Interviewer: What chemical problem does this site on bacterial flavodoxin pose?

Designer: It mixes nonpolar side chains with exposed backbone groups and charges of both signs. A binder has to cover the greasy parts while leaving polar groups access to water or a partner. Here the structures and binding outcomes are all computational predictions, and none has been measured.

Interviewer: The target sequence is: MTRILIIYHSQTGNTQKMAKAVFEGASAVEDVDVDLKQAASATLEDLLSCDGLAVGTPENFGYMSGMLKDFFDRTYLGAQNKVFRKPFVIFVSAGNDGTGALNSIERIALGYKFKKVFNPVIARGKITDDILEKCRELGGTLAAGCAMGIY

The starting design, a 72-residue minibinder with two helices, is: NKYHLTMRLVLILPELAVYFGNEAMRDGLEDVRENGGSESDAERVRREVTERGERTKAKLEKLERKVLEAMQ

Predicted complex (target, then binder):
Amino acid sequence: MTRILIIYHSQTGNTQKMAKAVFEGASAVEDVDVDLKQAASATLEDLLSCDGLAVGTPENFGYMSGMLKDFFDRTYLGAQNKVFRKPFVIFVSAGNDGTGALNSIERIALGYKFKKVFNPVIARGKITDDILEKCRELGGTLAAGCAMGIY
Amino acid sequence: NKYHLTMRLVLILPELAVYFGNEAMRDGLEDVRENGGSESDAERVRREVTERGERTKAKLEKLERKVLEAMQ
């Protein structure tokens, strides 16, 4: 069964709202097992065993959250040469930008050799219904592509 | 109906499959070259990507039939 892992960190709840919408979108796809975890609880085994990965973070001082960075720090060496072209997508909650957090994740993803399979979603300011719909599309597209073997 | 999201993707899925199939071939062959792999390794990559493409084509044909049946 196709497995989707969604990991995130959230301080004010904004990234959590986005993560729940990603989960809803992915869960709407038939024959997919979706796992939603906070970054602090996610493990190397979770990463290695998933068929597709969604990562979410607030932007903190132009960078990803420390708790998401901690997940990458804990998993990088163990994942080397084991996650080639693993499909992944990104979502970010920011005040007015979000590109610093996005860029920091993309730089790390180069080291893992993940395959970015859909455009990231960046929320600036309040989490709107439009942003939540984009998050559902993000999750659904990741899940459907993985289930169909497209990526 | 969970097929609603999947049905919206049906129109673009064949194009995505071609795109990502080509990307998988390019990425795989570049990885072999970068790691000093043999022509045997490159041929394995070509076979694996091609076989995956055939399985994906079969799944897409199945999905198309389900969508057409649901429209009746």

What does L5P do in the binder's first helix?

Designer: It is predicted to be harmless. L5 only grazes target G25, and proline makes no lasting contact. Proline usually disrupts helices, but may be tolerated this close to the chain's start. The starting sequence remains the working design.

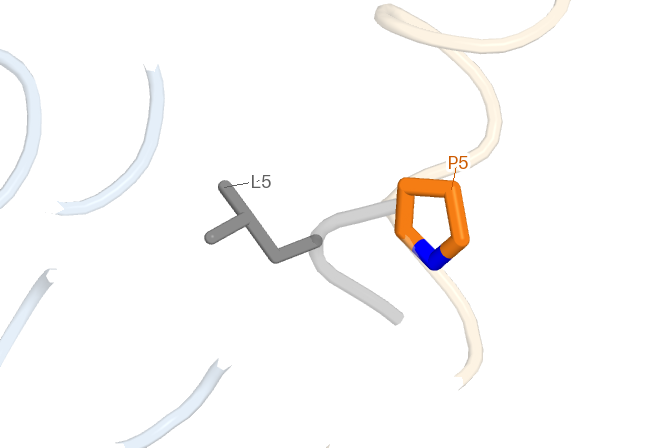
L5P, with the old binder overlaid on the new pose, the old side chain gray and the new orange; target residues, blue in close-ups, are too distant to appear. In every panel, a dashed line is a polar contact in that particular model; only those that persist from model to model count as bonds in the text.

Interviewer: And K2Q, nearer that end?

Designer: The mutant comes out level in the prediction and is not kept. Neither residue holds on to the target, so the lost charge probably has little role there.

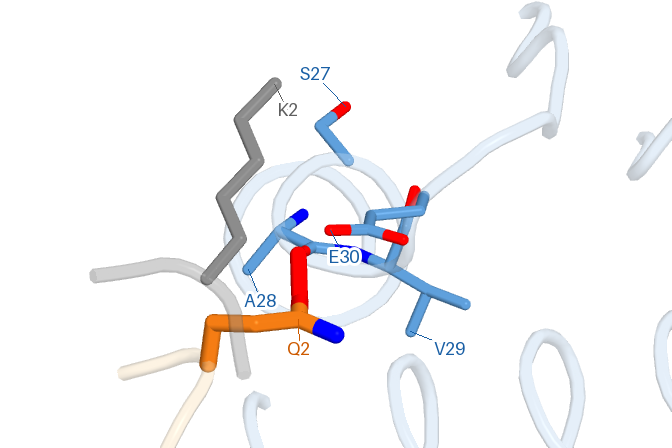
K2Q near target S27, A28, V29 and E30.

Interviewer: How about L9Q with D31L?

Designer: The score is about the same, so the working design stands. Position 9 leaves target A144, position 31 gives up target F84 and a salt bridge to K113, and binder D27 loses its bridge to target K115. Binder L13 gains contact with target M148, which may partly compensate.

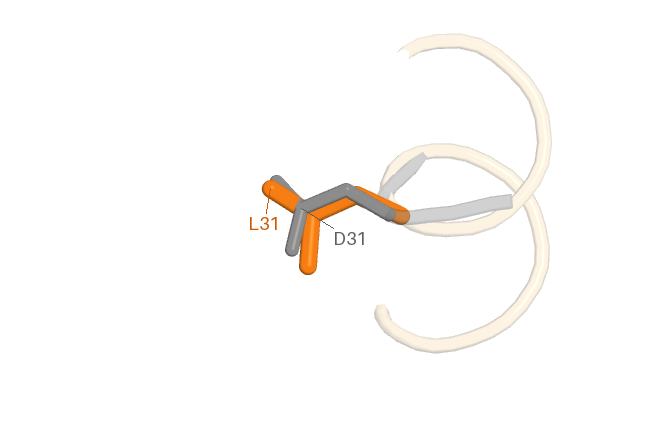
D31L, with the old binder overlaid on the new pose and no target residue near enough to draw.

Interviewer: What happens with L13Y, L63I and K66E together?

Designer: That mutant falls far behind in the prediction, with no reliable placement on the target, and is dropped. In the working design, L13 rests on target I150, L63 rests on target M148, and K66 brushes target E30. Tyrosine could crowd the interface, isoleucine could fit poorly, or glutamate could repel E30. These possibilities cannot be separated.

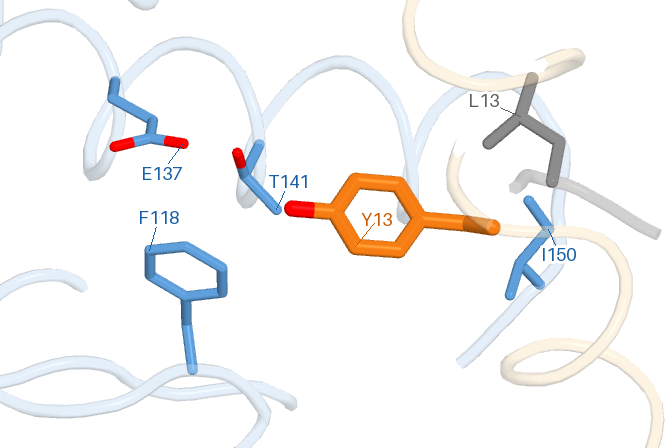
L13Y overlaid on the earlier pose, with target F118, E137, T141 and I150.

Interviewer: Take F20M, E23D and L60I.

Designer: Together they are predicted to be harmless, with no gain to keep. F20 lies against target K115, V117, I150 and Y151, whereas methionine here reaches only the latter two. D23 bridges to target R85 as well as K115, while I60 loosens the contact with target M148. Elsewhere, binder L16 picks up target I150, but D27 loses its K115 bridge and T56 its hydrogen bond to M148. Gains and losses may cancel.

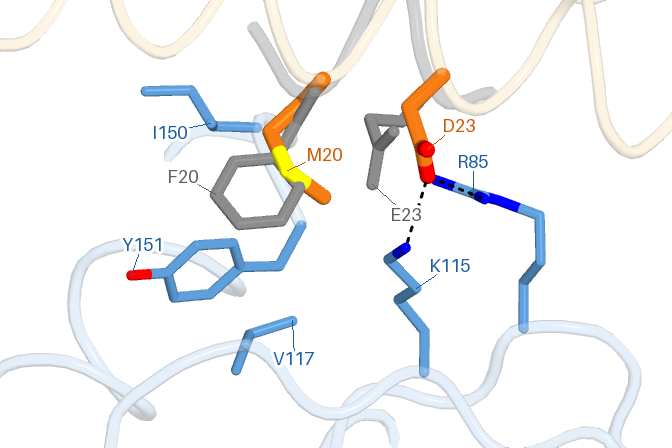
F20M and E23D beside target R85, K115, V117, I150 and Y151.

Interviewer: What about D31Q with L60W?

Designer: They come out about even and are set aside. Glutamine still touches target F84 but cannot form a salt bridge with K113, a role binder E34 takes over. Binder L16 again gains target I150. Tryptophan only skims target M148, so extra bulk brings no closer packing.

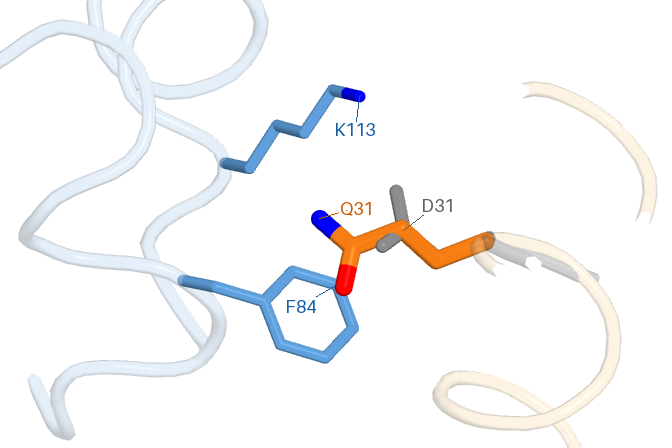
D31Q beside target F84 and K113.

Interviewer: And L13D with D27E?

Designer: This pair is far inferior by the score and is discarded. No trustworthy complex emerges. Originally, L13 covers target I150 and D27 pairs with target R85 and K115. Glutamate preserves the charge at 27, whereas aspartate at 13 would put a charge against a hydrophobic surface. That makes L13D my suspect, though it is not isolated.

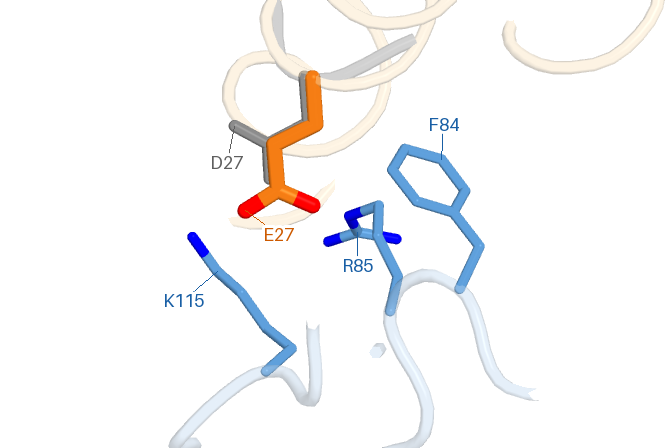
D27E overlaid on the earlier pose, with target F84, R85 and K115.

Interviewer: How do L5M and L60F fare?

Designer: The prediction is essentially unchanged, as is the working design. Position 5 trades a glancing contact with target G25 for one with G140. Phenylalanine at 60, like tryptophan, meets target M148 more lightly than leucine does, at no evident cost.

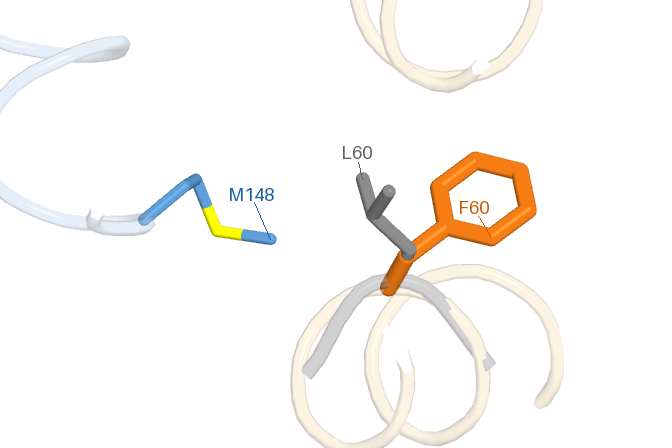
L60F beside target M148.

Interviewer: What follows from A17G with G28M?

Designer: They are predicted to be very harmful, leaving the binding pose unresolved, and are rejected. Binder A17 sits against target I150, and binder G28 just reaches target F84. Glycine at 17 removes a packing methyl group and favors the helix less, while methionine at 28 may need more room than exists. Either could be responsible.

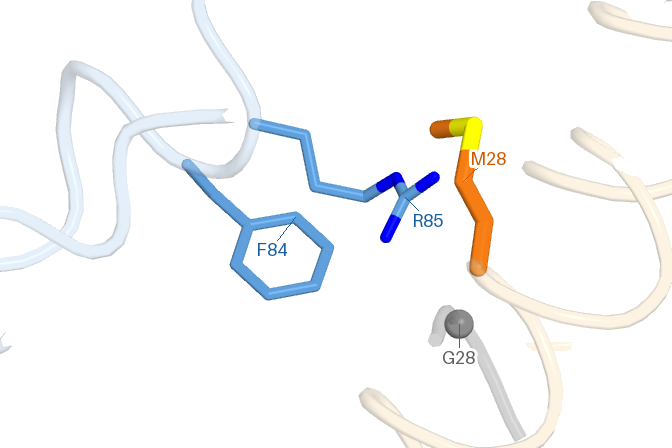
G28M near target F84 and R85.

Interviewer: And L5F alone?

Designer: It is equivalent by the score and is not adopted. The ring only brushes target T141. With proline, methionine and phenylalanine all tolerated, position 5 looks peripheral in this design.

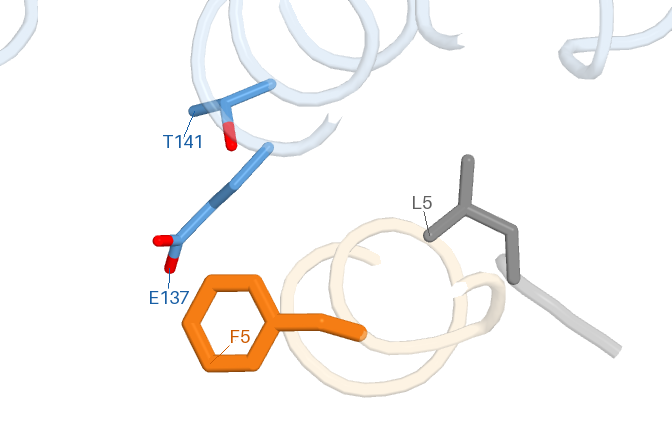
L5F near target E137 and T141, with the old binder overlaid on the new pose.

Interviewer: What do R52Q and T56A do in the second helix?

Designer: This mutant comes out ahead in the prediction and becomes the working design. R52 donates hydrogen bonds to the backbone of target G149 and Y151, but sits near the like charge of target R85. Glutamine keeps the G149 bond and nestles against that residue without the repulsion. Alanine gives up threonine's bonds to the backbone of target M148 and G149 while still touching I150.

Meanwhile, binder L5 settles onto target G25, and binder L9 onto target G140 and T141. Smaller side chains may let the helices seat better, though neither substitution can take the credit alone.

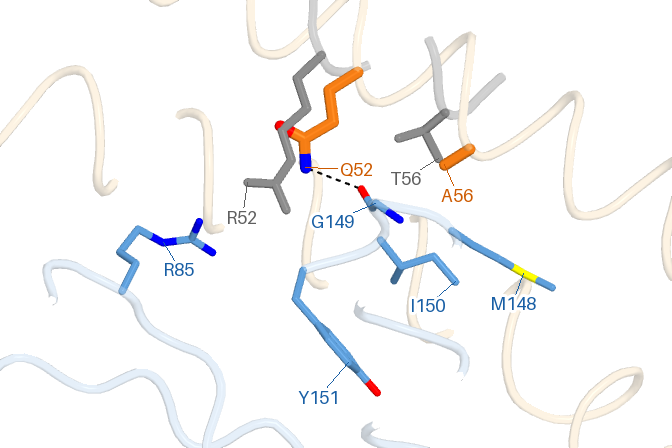
R52Q and T56A beside target R85, M148, G149, I150 and Y151.

Interviewer: What does F20M do by itself on that background?

Designer: It is superior by the score and joins the working design. Methionine now retains all of phenylalanine's partners: target K115, V117, I150 and Y151. Its flexible chain may suit that uneven surface, but the contacts do not explain the gain. Binder Q52 even loses its packing against target G149, and binder K59 its bond to the backbone of target A147. The earlier mutant containing F20M was level, so the benefit may depend on the surrounding residues.

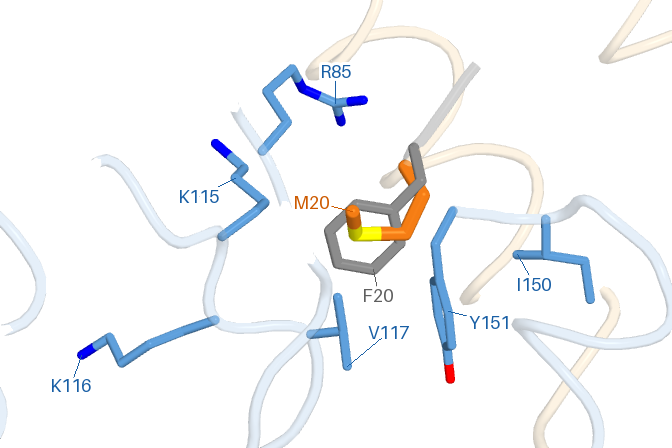
F20M among target R85, K115, K116, V117, I150 and Y151.

Interviewer: Consider L9G, I12L and D27A.

Designer: They come out far behind, without a dependable predicted pose, and are not kept. L9G removes the side chain lying on target G140 and T141. I12L reshapes the one against target F118 and E137, and D27A removes the acid pairing with target R85 and K115. Losing packing and charge pairing together could explain the drop.

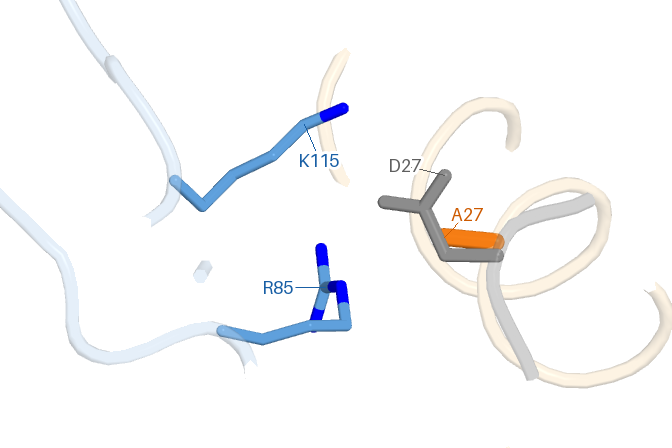
D27A overlaid on the earlier pose, with target R85 and K115.

Interviewer: And Q52R, A56I and K59G?

Designer: The combination is predicted to be severely harmful and is dropped, its placement being uncertain. Beforehand, Q52 bonds to target G149, A56 touches target I150, and K59 lies along target M148. Arginine at 52 is compatible with a pose in the starting design, so I lean toward crowding by isoleucine, or lost packing and helix stability from glycine.

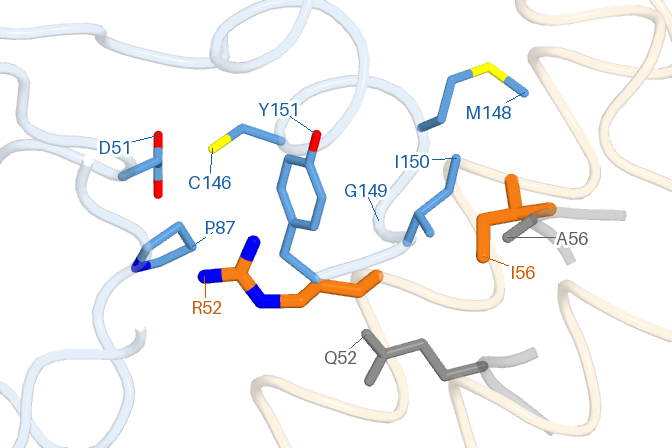
A56I and Q52R near target D51, P87, C146 and M148 through Y151.

Interviewer: How about T6H, D27E and L63F?

Designer: The prediction puts this mutant ahead, and all three enter the working design. T6 has no regular partner, but histidine hydrogen-bonds to the backbone of target A28. E27 keeps the salt bridges to target R85 and K115, and F63 stays on target M148.

Binder L13 also gains target A144. Binder D31 gains a bridge to target R85 while leaving F84, and binder E23 loses packing against target K115. The new hydrogen bond is a plausible contributor, but is not isolated. Seeing D27E tolerated here strengthens the earlier suspicion of L13D.

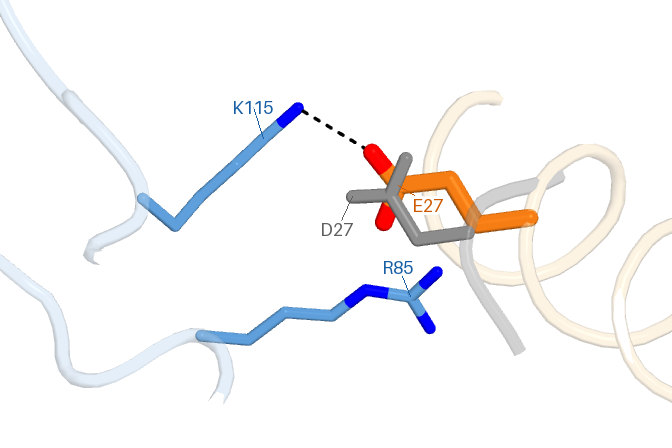
D27E beside target R85 and K115.

Interviewer: What about S40A with Q52K?

Designer: They are predicted to be harmless but are not retained. Position 40 stays clear of the target with either residue. Lysine lies against target G149 and hydrogen-bonds to the backbone of Y151, replacing glutamine's bond to G149.

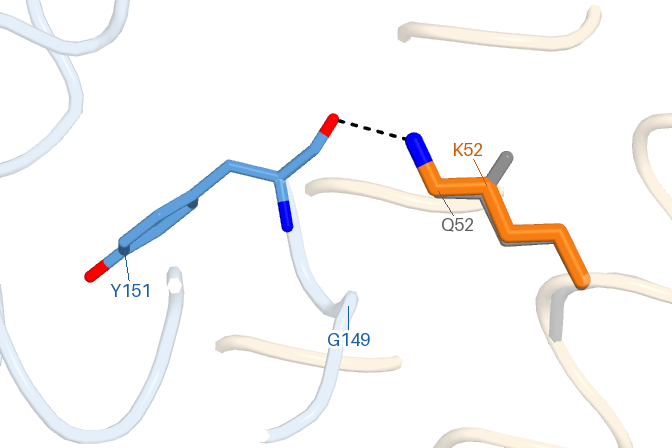
Q52K, from the double mutant, beside target G149 and Y151.

Interviewer: And Q52K without S40A?

Designer: It too comes out level, so glutamine stays. The same exchange of backbone partners occurs. A positive charge is apparently acceptable at 52, which cautions against attributing the gain from R52Q and T56A simply to charge removal.

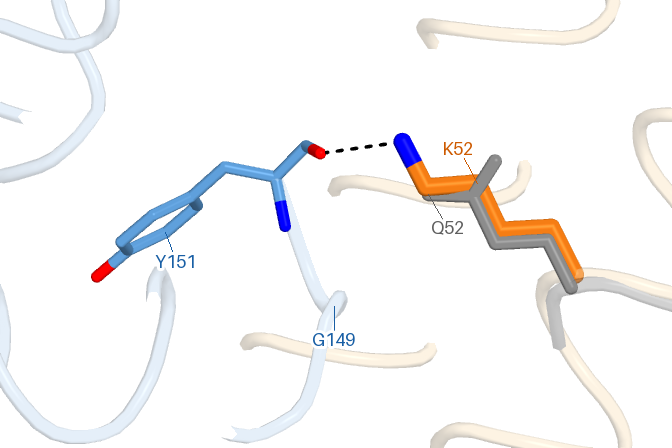
Q52K alone beside target G149 and Y151.

Interviewer: What do N22K, N35A and L68E do?

Designer: The score hardly moves, and the working design stands. None of these positions engages the target before or after. Binder R26 is no longer close to the like charge of target K115, but that brings no predicted benefit.

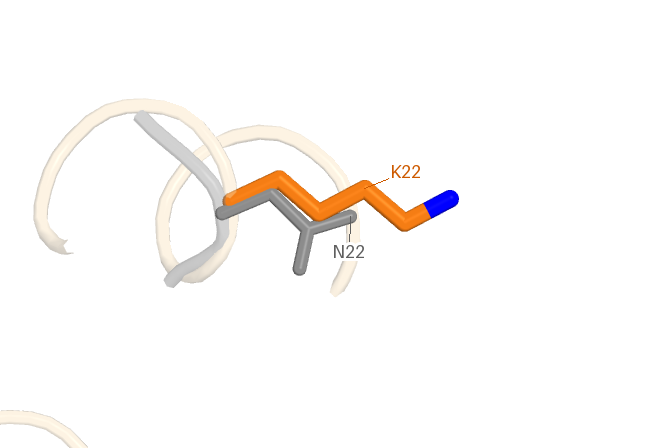
N22K, with no target residue near enough to draw.

Interviewer: Which design is best overall?

Designer: The one carrying T6H, F20M, D27E, R52Q, T56A and L63F. It comes out far ahead of the start in the prediction, with a confidently modelled interface.

Its sequence is: NKYHLHMRLVLILPELAVYMGNEAMREGLEDVRENGGSESDAERVRREVTEQGERAKAKLEKFERKVLEAMQ

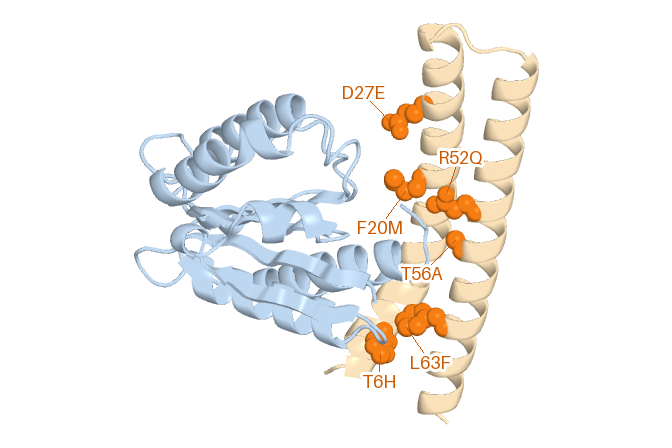
The final complex, with the target pale blue, the binder pale orange and side chains that differ from the start as orange spheres.

Interviewer: So what does this target want from a binder?

Designer: The predictions favor a nonpolar center around target M148, I150 and Y151. Binder L13, L16, A17, M20 and A56 supply it, with K59, L60 and F63 along M148. Methionine at 20 is the only substitution predicted to help on its own. Binder L9 and I12 extend the packing toward target T141 and F118.

Around that center, the predictions favor acids at binder 23, 27 and 31, facing target K115 and R85. Basic R8 and K66 meet target E137 and E30, while hydrogen-bond donors at 6 and 52 reach the target's backbone. Positions 5, 31 and 60 tolerate varied replacements.

The changes to avoid are charge or aromatic bulk at 13, glycine at 9, 17 or 59, bulky residues at 28 or 56, and loss of the acid at 27. Each appears only alongside other substitutions, so these are cautions drawn from poorly predicted combinations.